Biochemist: The target is the secretion system C-terminal sorting domain-containing protein from Hymenobacter: MVYPNPSSGVVHISVTGFEGRKTEMRVLNVIGTVVYRETITELDNRFTRTLDLSRFASGLYYVKIDADNNSVMRKLVIR

The starting antibody Fv, numbered sequentially along each chain, is: VH: EVQLVESGGGLVQPGGSLKLSCAASGFTLSDRNVHWVRQASGKGLEWVGRIRTKSDNYATAYAASMRGRLTISRDDSKNTAFLQMNSLKSDDTAMYYCVIYLTVDYMQWGQGTLVTVSS VL: DIVMTQSPLSLSVTPGEPASISCRSSQSLLAANGLTQLEWYLQKPGQSPQPLIYLLSNRFSGVPDRFSGSGSGTDFTLKIIRVEAEDAGTYYCMQYSKDSSTFGQGTRLEIK

Predicted complex (target, then binder):
């Protein structure tokens, strides 16, 4: 879950359902540049992050979450 | 290797002008905002201004103390940003840095370029 | 421009003891969305500044968890739980809640 979307620069990312699994989260801009990366190893299988993209260009971003063989991607608009 | 390299500093007389450059290597500057920060010898940090990307129409912002005397620009084809300074005063003497956010939680600073305003 | 005022301007701390640095803004930094755009920096002698904290309380990559930020409205605090020798230097707060940014005047931390 990514909110607010669209955002003025600050977004909240919430990930659940991956207890004990190694999870990688990346935030990429429209040309594929990684502007944030984190490996998630929390035991309670709950993860939240607040990111400040106000220092980056407005526009389209992607939040990509990879765990085992599964990959989830969400669009994020920063205006 | 990721680097920012400032250049163009030097000695200039009061009332003069100087153009600083910030050259990026090891990454693409065009999708990043560029900030300028200065520090006079033995003094604190002072934010000078910032230029946004093409998608934000290259919007600029400047510190109130510098407004009207500065122009920040960029040439994305050269992976370079610029700080044009006019009507220089002795209290503009400082080390000038360009700064970017490589990621949300990581900054890259240049080594700085010294500007000395003295008659 | 928002004025950022730090206190103390200097402090001396024994290794292993806590340290606390205050920063006050001339206007509230609390945004309508409940977020506070405040950063903390450390400049070690002879080095470029390094970031510590963004958005009031989030550590930059590589920053030890002995550093924490807190505050509300116009009053902000950086805490170091157990000061180490490598923490010596000048600490700055910076607001970035508007189109422009402003640094505090700095707080020098010395290790006894």
């Amino acid at each position: 879950m990514v909110y607010p979307n669209p955002s003025s620069g600050v977004v909240h990312i919430s990930v659940t359902g991956f207890e004990g699994r190694k999870t990688e989260m990346r935030v990429l801009n429209v040309i594929g540049t990684v502007v944030y990366r984190e490996t998630i190893t929390e035991l309670d299988n709950r993860f939240t992050r607040t990111l400040d993209l106000s220092r980056f260009a407005s526009g389209l971003y992607y939040v990509k979450i990879d765990a085992d063989n599964n990959s989830v991607m969400r669009k994020l608009v920063i205006r | 290797e990721v680097q920012l390299v400032e250049s163009g500093g030097g000695l200039v007389q009061p009332g003069g002008s100087l153009k600083l450059s910030c050259a990026a290597s090891g990454f693409t500057l065009s999708d990043r905002n560029v900030h300028w920060v200065r520090q006079a010898s033995g003094k604190g940090l002072e934010w000078v201004g910032r230029i946004r990307t093409k998608s934000d129409n290259y919007a600029t912002a400047y510190a109130a103390s510098m407004r009207g005397r500065l122009t920040i620009s960029r040439d994305d084809s050269k992976n370079t940003a610029f700080l044009q300074m006019n009507s220089l005063k002795s209290d503009d003497t400082a080390m000038y840095y360009c700064v970017i956010y490589l990621t949300v939680d990581y900054m890259q600073w240049g080594q700085g370029t010294l500007v000395t305003v003295s008659s | 421009d928002i004025v950022m005022t730090q206190s103390p301007l200097s402090l001396s701390v024994t290794p292993g003891e806590p340290a606390s640095i205050s920063c006050r803004s001339s206007q509230s930094l609390l945004a309508a969305n409940g977020l506070t755009q405040l950063e903390w920096y450390l400049q070690k002698p002879g080095q470029s500044p390094q970031p510590l904290i963004y958005l009031l309380s989030n550590r930059f990559s590589g920053v030890p968890d002995r550093f924490s930020g807190s505050g509300s409205g116009t009053d902000f605090t950086l805490k170091i739980i157990r000061v180490e020798a490598e923490d010596a230097g000048t600490y700055y707060c910076m607001q970035y809640s508007k189109d422009s940014s402003t640094f505090g005047q700095g707080t020098r931390l010395e290790i006894k």

Structural biologist: All structures and binding changes here are computed predictions of each variant's interface, not measurements.

Biochemist: Is the heavy Y101->V + light L55->P variant predicted to bind less well than the starting parent?

Structural biologist: Heavy Y101, in CDR-H3, hydrogen-bonds to target R55 and lies against R55 and F56; light L55, in CDR-L2, contacts target V10 and D52. Yes, predicted binding is far weaker, with no reliable pose. Valine may be too short, or proline may distort its loop.

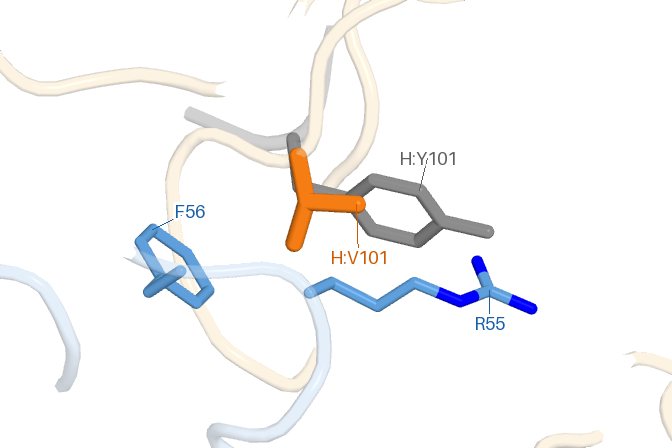
Heavy Y101->V overlaid on the parent's pose, with the old side chain gray, the new one orange and target R55 and F56 blue. Dashes in these pictures mark polar contacts in a single prediction; the discussion ignores those that don't recur across predictions.

Biochemist: Is heavy N33->H + heavy T53->V deleterious?

Structural biologist: Heavy N33, in CDR-H1, hydrogen-bonds to the target R55 backbone; heavy T53, in CDR-H2, rests on target A57. No, the pair is predicted to be neutral, so the parent stays. The pose shifts: histidine meets target V10 and bonds to S54, while valine grazes V10. These contacts may offset CDR-H2's lost bonds to the target F56 and S58 backbone.

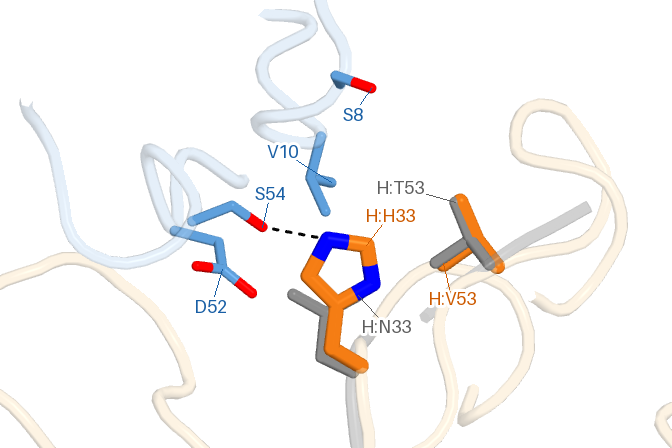
Heavy N33->H + heavy T53->V near target V10 and S54, with the old binder overlaid on the new pose.

Biochemist: How does heavy Y101->M + light A31->L look?

Structural biologist: Heavy Y101 sits against target R55 and F56, while light A31, in CDR-L1, has no consistent contact. Promising: predicted binding improves, and this becomes the parent. Methionine keeps the packing without the hydrogen bond, and heavy V104 now reaches target F56. A flexible side chain may fit better, though light L31, still without consistent contact, could contribute indirectly.

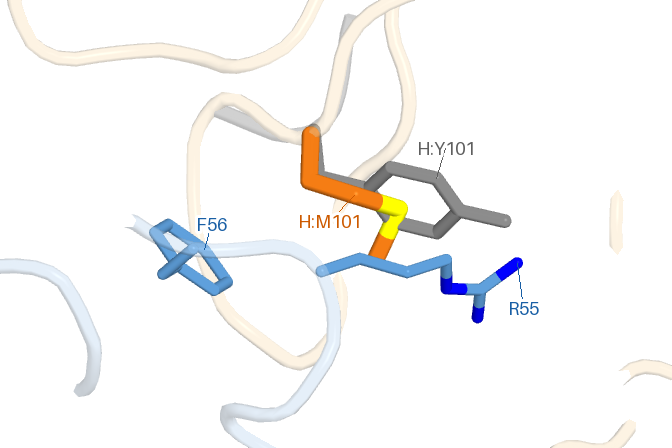
Heavy Y101->M beside target R55 and F56.

Biochemist: Tell me what heavy M101->T does to predicted affinity.

Structural biologist: That methionine lies against target R55 and F56. The change lowers predicted affinity. Threonine touches the same residues, but being short and polar, it probably covers them less well.

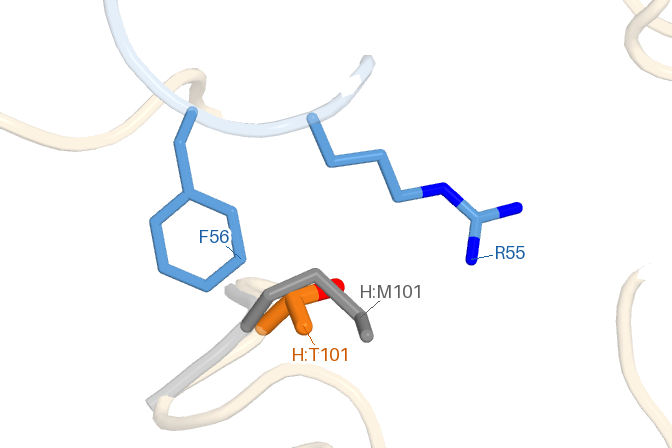
Heavy M101->T beside target R55 and F56.

Biochemist: What verdict would you give light Y96->F?

Structural biologist: Light Y96, in CDR-L3, hydrogen-bonds to target D52 and nestles against D52 and R55. Unfavourable: predicted binding drops sharply, and no dependable pose emerges. Only the hydroxyl is removed, which suggests its bond to the aspartate matters.

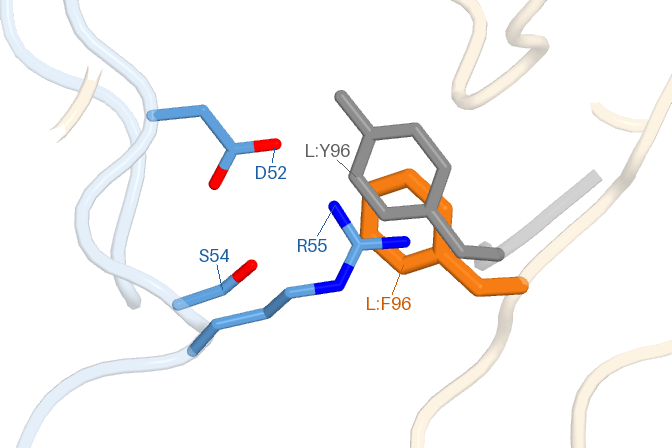
Light Y96->F with target D52, S54 and R55.

Biochemist: Following heavy N33->T + light L55->E, how does the binder compare with the parent?

Structural biologist: Heavy N33 bonds to the target R55 backbone, and light L55 contacts target V10 and T50. The variant is predicted to bind far worse. Threonine still bonds to target R55, but glutamate only brushes T50. The pose shifts, breaking the bonds from heavy D31 to target T33 and light Q37 to target S54. A charge may suit leucine's site poorly, though either change could be responsible.

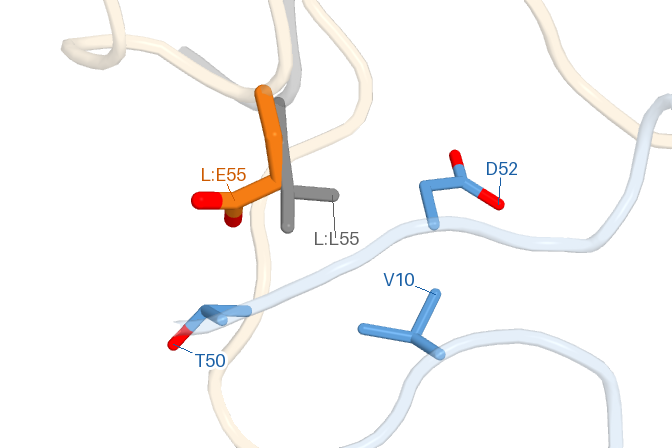
Light L55->E with target V10, T50 and D52.

Biochemist: Is the heavy V104->L variant expected to bind less well than the parent?

Structural biologist: This CDR-H3 valine makes a backbone-to-backbone hydrogen bond with target V35 and sits among target Y36, L51, L53 and F56. Yes, less well, by prediction. Leucine keeps all those contacts, so they don't explain the loss; the patch may prefer valine's compact shape.

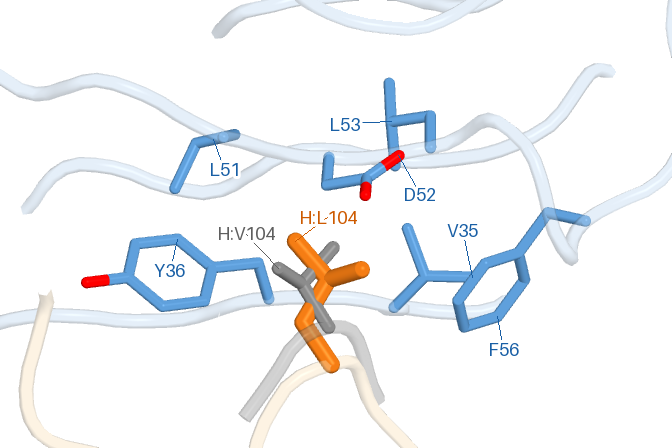
Heavy V104->L among target V35, Y36, L51, L53 and F56.

Biochemist: Is light L35->Y deleterious?

Structural biologist: Light L35, in CDR-L1, leans on target V10 and H12. No, the change is predicted to be advantageous, and it joins the parent. Tyrosine contacts target V10 and T50, and its broad ring plausibly covers this strand surface better.

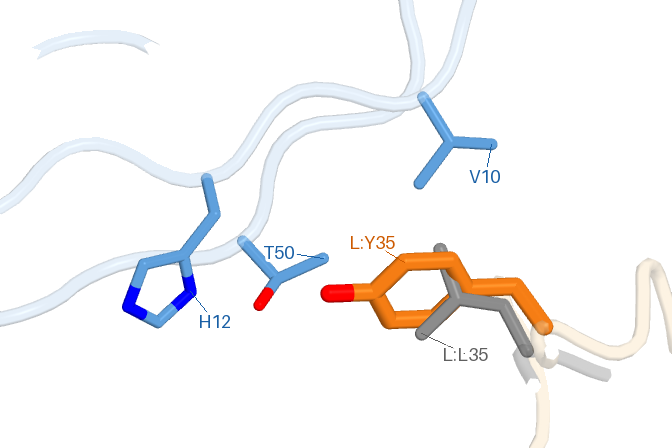
Light L35->Y with target V10, H12 and T50.

Biochemist: How does heavy S55->Y look?

Structural biologist: This CDR-H2 serine only skims target A57 and S58. Poor: predicted binding deteriorates. Tyrosine rests against target A57, so the added contact doesn't account for the result.

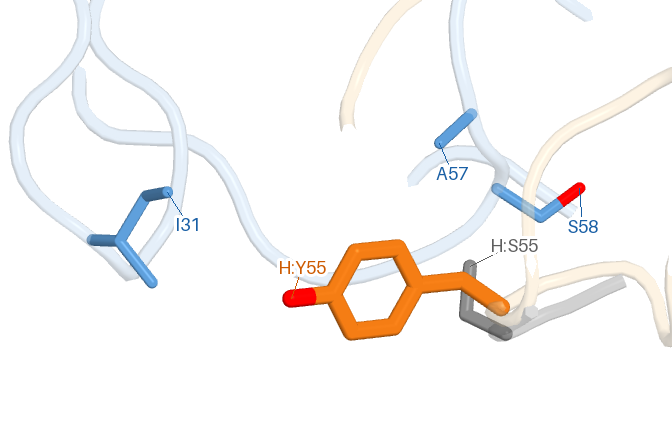
Heavy S55->Y near target A57 and S58.

Biochemist: Tell me what heavy D56->T does to computed affinity.

Structural biologist: Heavy D56, in CDR-H2, hydrogen-bonds to both the backbone and side chain of target S58. The change greatly lowers predicted affinity. Threonine hardly reaches that serine. Heavy D31 and N33 also lose bonds to target T33 and R55, and heavy V104 leaves target F56. The carboxylate seems to anchor the wider interface.

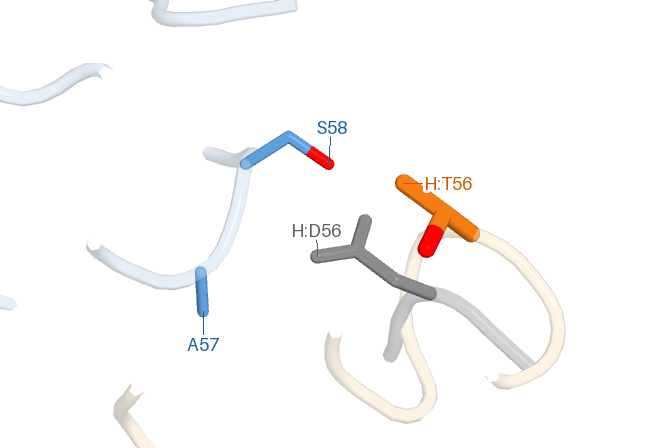
Heavy D56->T near target A57 and S58.

Biochemist: What verdict would you give heavy R52->E + light Y54->D?

Structural biologist: Heavy R52, in CDR-H2, bonds to the target F56 backbone; light Y54, in the framework, lightly touches target T50, L51, D52 and R55. Unfavourable: predicted binding falls steeply, with no credible pose. Glutamate cannot donate arginine's hydrogen bond, and aspartate might repel target D52; their effects can't be separated.

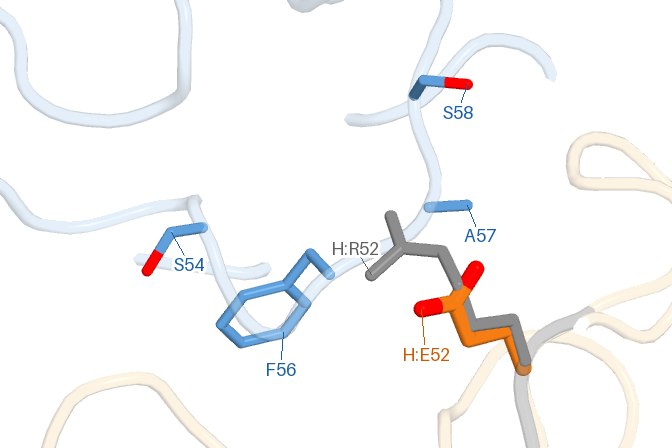
Heavy R52->E overlaid on the parent's pose, near target S54, F56 and S58.

Biochemist: Following light Y35->E + light Y96->F, how does the binder compare?

Structural biologist: Light Y35 covers target V10 and T50, and light Y96 bonds to target D52. The variant is predicted to bind worse than the parent. Glutamate contacts target V10, H12 and T50; phenylalanine keeps target R55 but loses D52. The missing hydroxyl is again a suspect, although the drop is milder than with light Y96->F alone in an earlier parent.

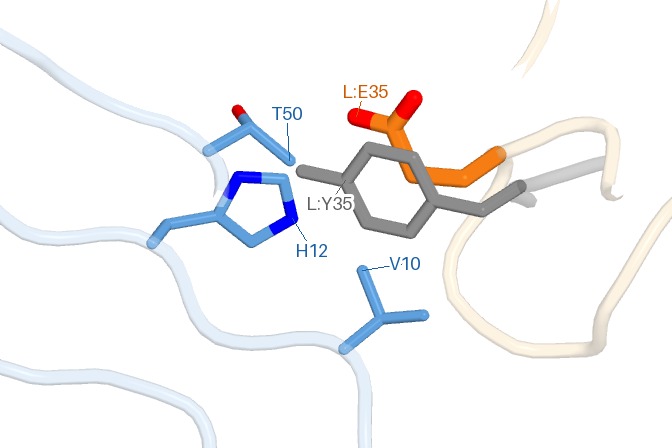
Light Y35->E with target V10, H12 and T50.

Biochemist: Is the heavy D56->P variant predicted to bind less well than the parent?

Structural biologist: That aspartate holds target S58 by hydrogen bonding. Yes, far less well in the prediction. Proline scarcely meets the serine, and the same distant contacts vanish as with threonine, again pointing to the lost carboxylate.

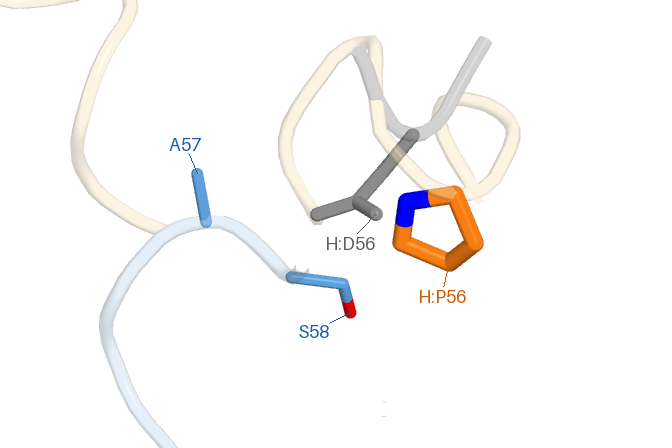
Heavy D56->P near target A57 and S58.

Biochemist: Is heavy R52->N + light Y96->K deleterious?

Structural biologist: Heavy R52 bonds to the target F56 backbone, while light Y96 engages target D52 and R55. Yes, the pair is predicted to be severely deleterious, leaving no trustworthy pose. Asparagine may lack the reach, and lysine, though complementary to target D52, would bring positive charge near R55.

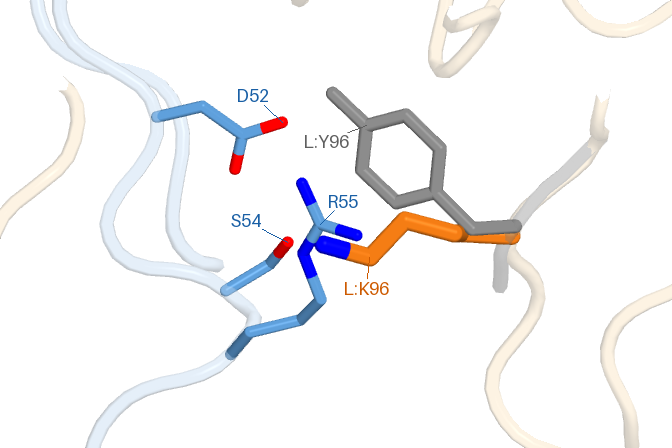
Light Y96->K overlaid on the parent's pose, with target D52, S54 and R55.

Biochemist: How does light Y35->F + light Y96->S look?

Structural biologist: Light Y35 lies on target V10 and T50; light Y96 spans target D52 and R55. Poor: predicted binding deteriorates badly. Phenylalanine keeps its site's contacts and adds target H12. Serine bonds to target R55 instead of D52, and the CDR-H1 contacts rearrange. Serine is the likelier culprit, its hydroxyl probably falling short of the aspartate.

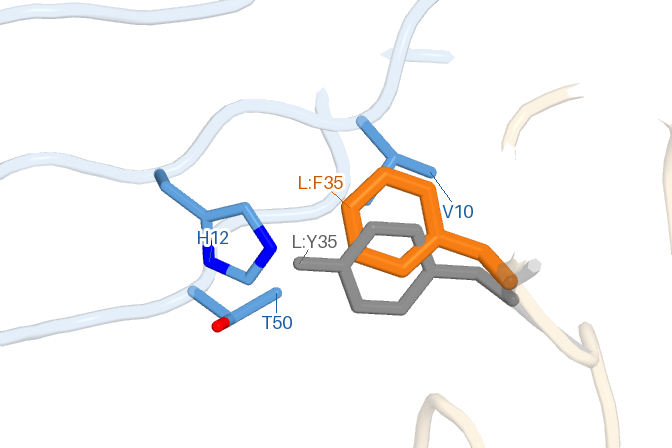
Light Y35->F with target V10, H12 and T50.

Biochemist: Tell me what light Y96->L does to modelled affinity.

Structural biologist: The tyrosine supplies both a bond to target D52 and contact with R55. The change sharply lowers predicted affinity. Leucine retains only target R55, and CDR-H1 rearranges again. Hydrophobic contact alone appears insufficient here.

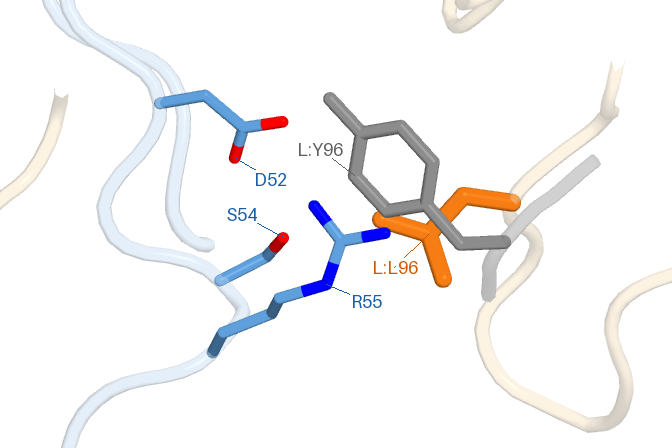
Light Y96->L with target D52, S54 and R55.

Biochemist: What verdict would you give heavy N33->E + heavy S55->I?

Structural biologist: Heavy N33 bonds to the target R55 backbone, and heavy S55 skims target A57 and S58. Neutral: predicted binding is flat, so neither is kept. Glutamate lies against target R55 and bonds backbone to backbone, while isoleucine meets target S58. Heavy D31 trades target T33 for A57, among other exchanges that may roughly cancel.

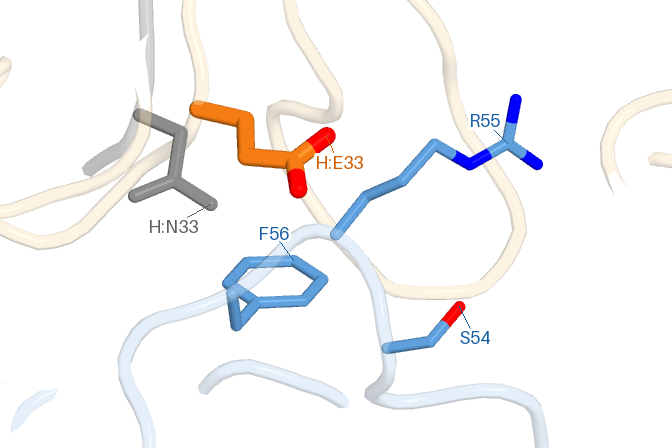
Heavy N33->E with target S54, R55 and F56.

Biochemist: Following heavy T103->L + light K98->I, how does the binder compare?

Structural biologist: Heavy T103, in CDR-H3, rests on target V35; light K98, in CDR-L3, has no lasting contact. The variant is predicted to bind better than the parent, and both changes are kept. Leucine stays on target V35, plausibly a better hydrophobic match. Isoleucine makes no lasting contact either, but an indirect contribution remains possible.

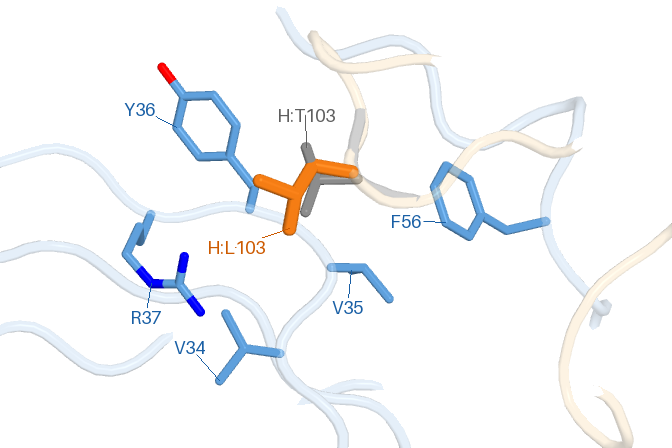
Heavy T103->L near target V34, V35 and Y36.

Biochemist: Which design is best overall?

Structural biologist: That one, carrying heavy Y101->M + heavy T103->L + light A31->L + light L35->Y + light K98->I. It is predicted to bind far better than the start, with moderate confidence in the interface. Its sequence is: VH: EVQLVESGGGLVQPGGSLKLSCAASGFTLSDRNVHWVRQASGKGLEWVGRIRTKSDNYATAYAASMRGRLTISRDDSKNTAFLQMNSLKSDDTAMYYCVIMLLVDYMQWGQGTLVTVSS VL: DIVMTQSPLSLSVTPGEPASISCRSSQSLLLANGYTQLEWYLQKPGQSPQPLIYLLSNRFSGVPDRFSGSGSGTDFTLKIIRVEAEDAGTYYCMQYSIDSSTFGQGTRLEIK

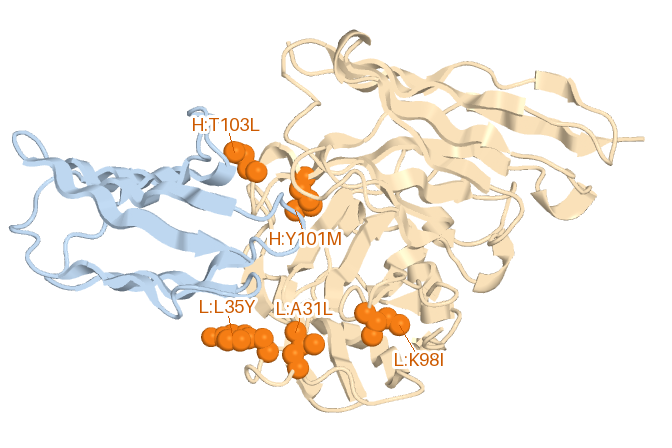
The final complex, target pale blue and binder pale orange, with side chains that differ from the start as orange spheres.

Biochemist: What does this target want from a binder?

Structural biologist: The predictions favor well-fitted hydrophobic side chains in CDR-H3: methionine at heavy 101 against target R55 and F56, and compact valine at heavy 104 among target Y36, L51, L53 and F56. Leucine at heavy 103 appears to suit target V35, though it arrives with another change. Tyrosine at light 35 suits target V10 and T50.

They also favor precise polar anchors, particularly light Y96 for target D52 and heavy D56 for target S58. The best model keeps light E39's salt bridge to target R55, which no step tests, along with heavy R52 and light L55, which change only in pairs that fare badly. Heavy 33 seems more tolerant.

Avoid replacing those anchors, threonine at heavy 101, leucine at heavy 104 and tyrosine at heavy 55: extra bulk or contact does not by itself improve predicted binding.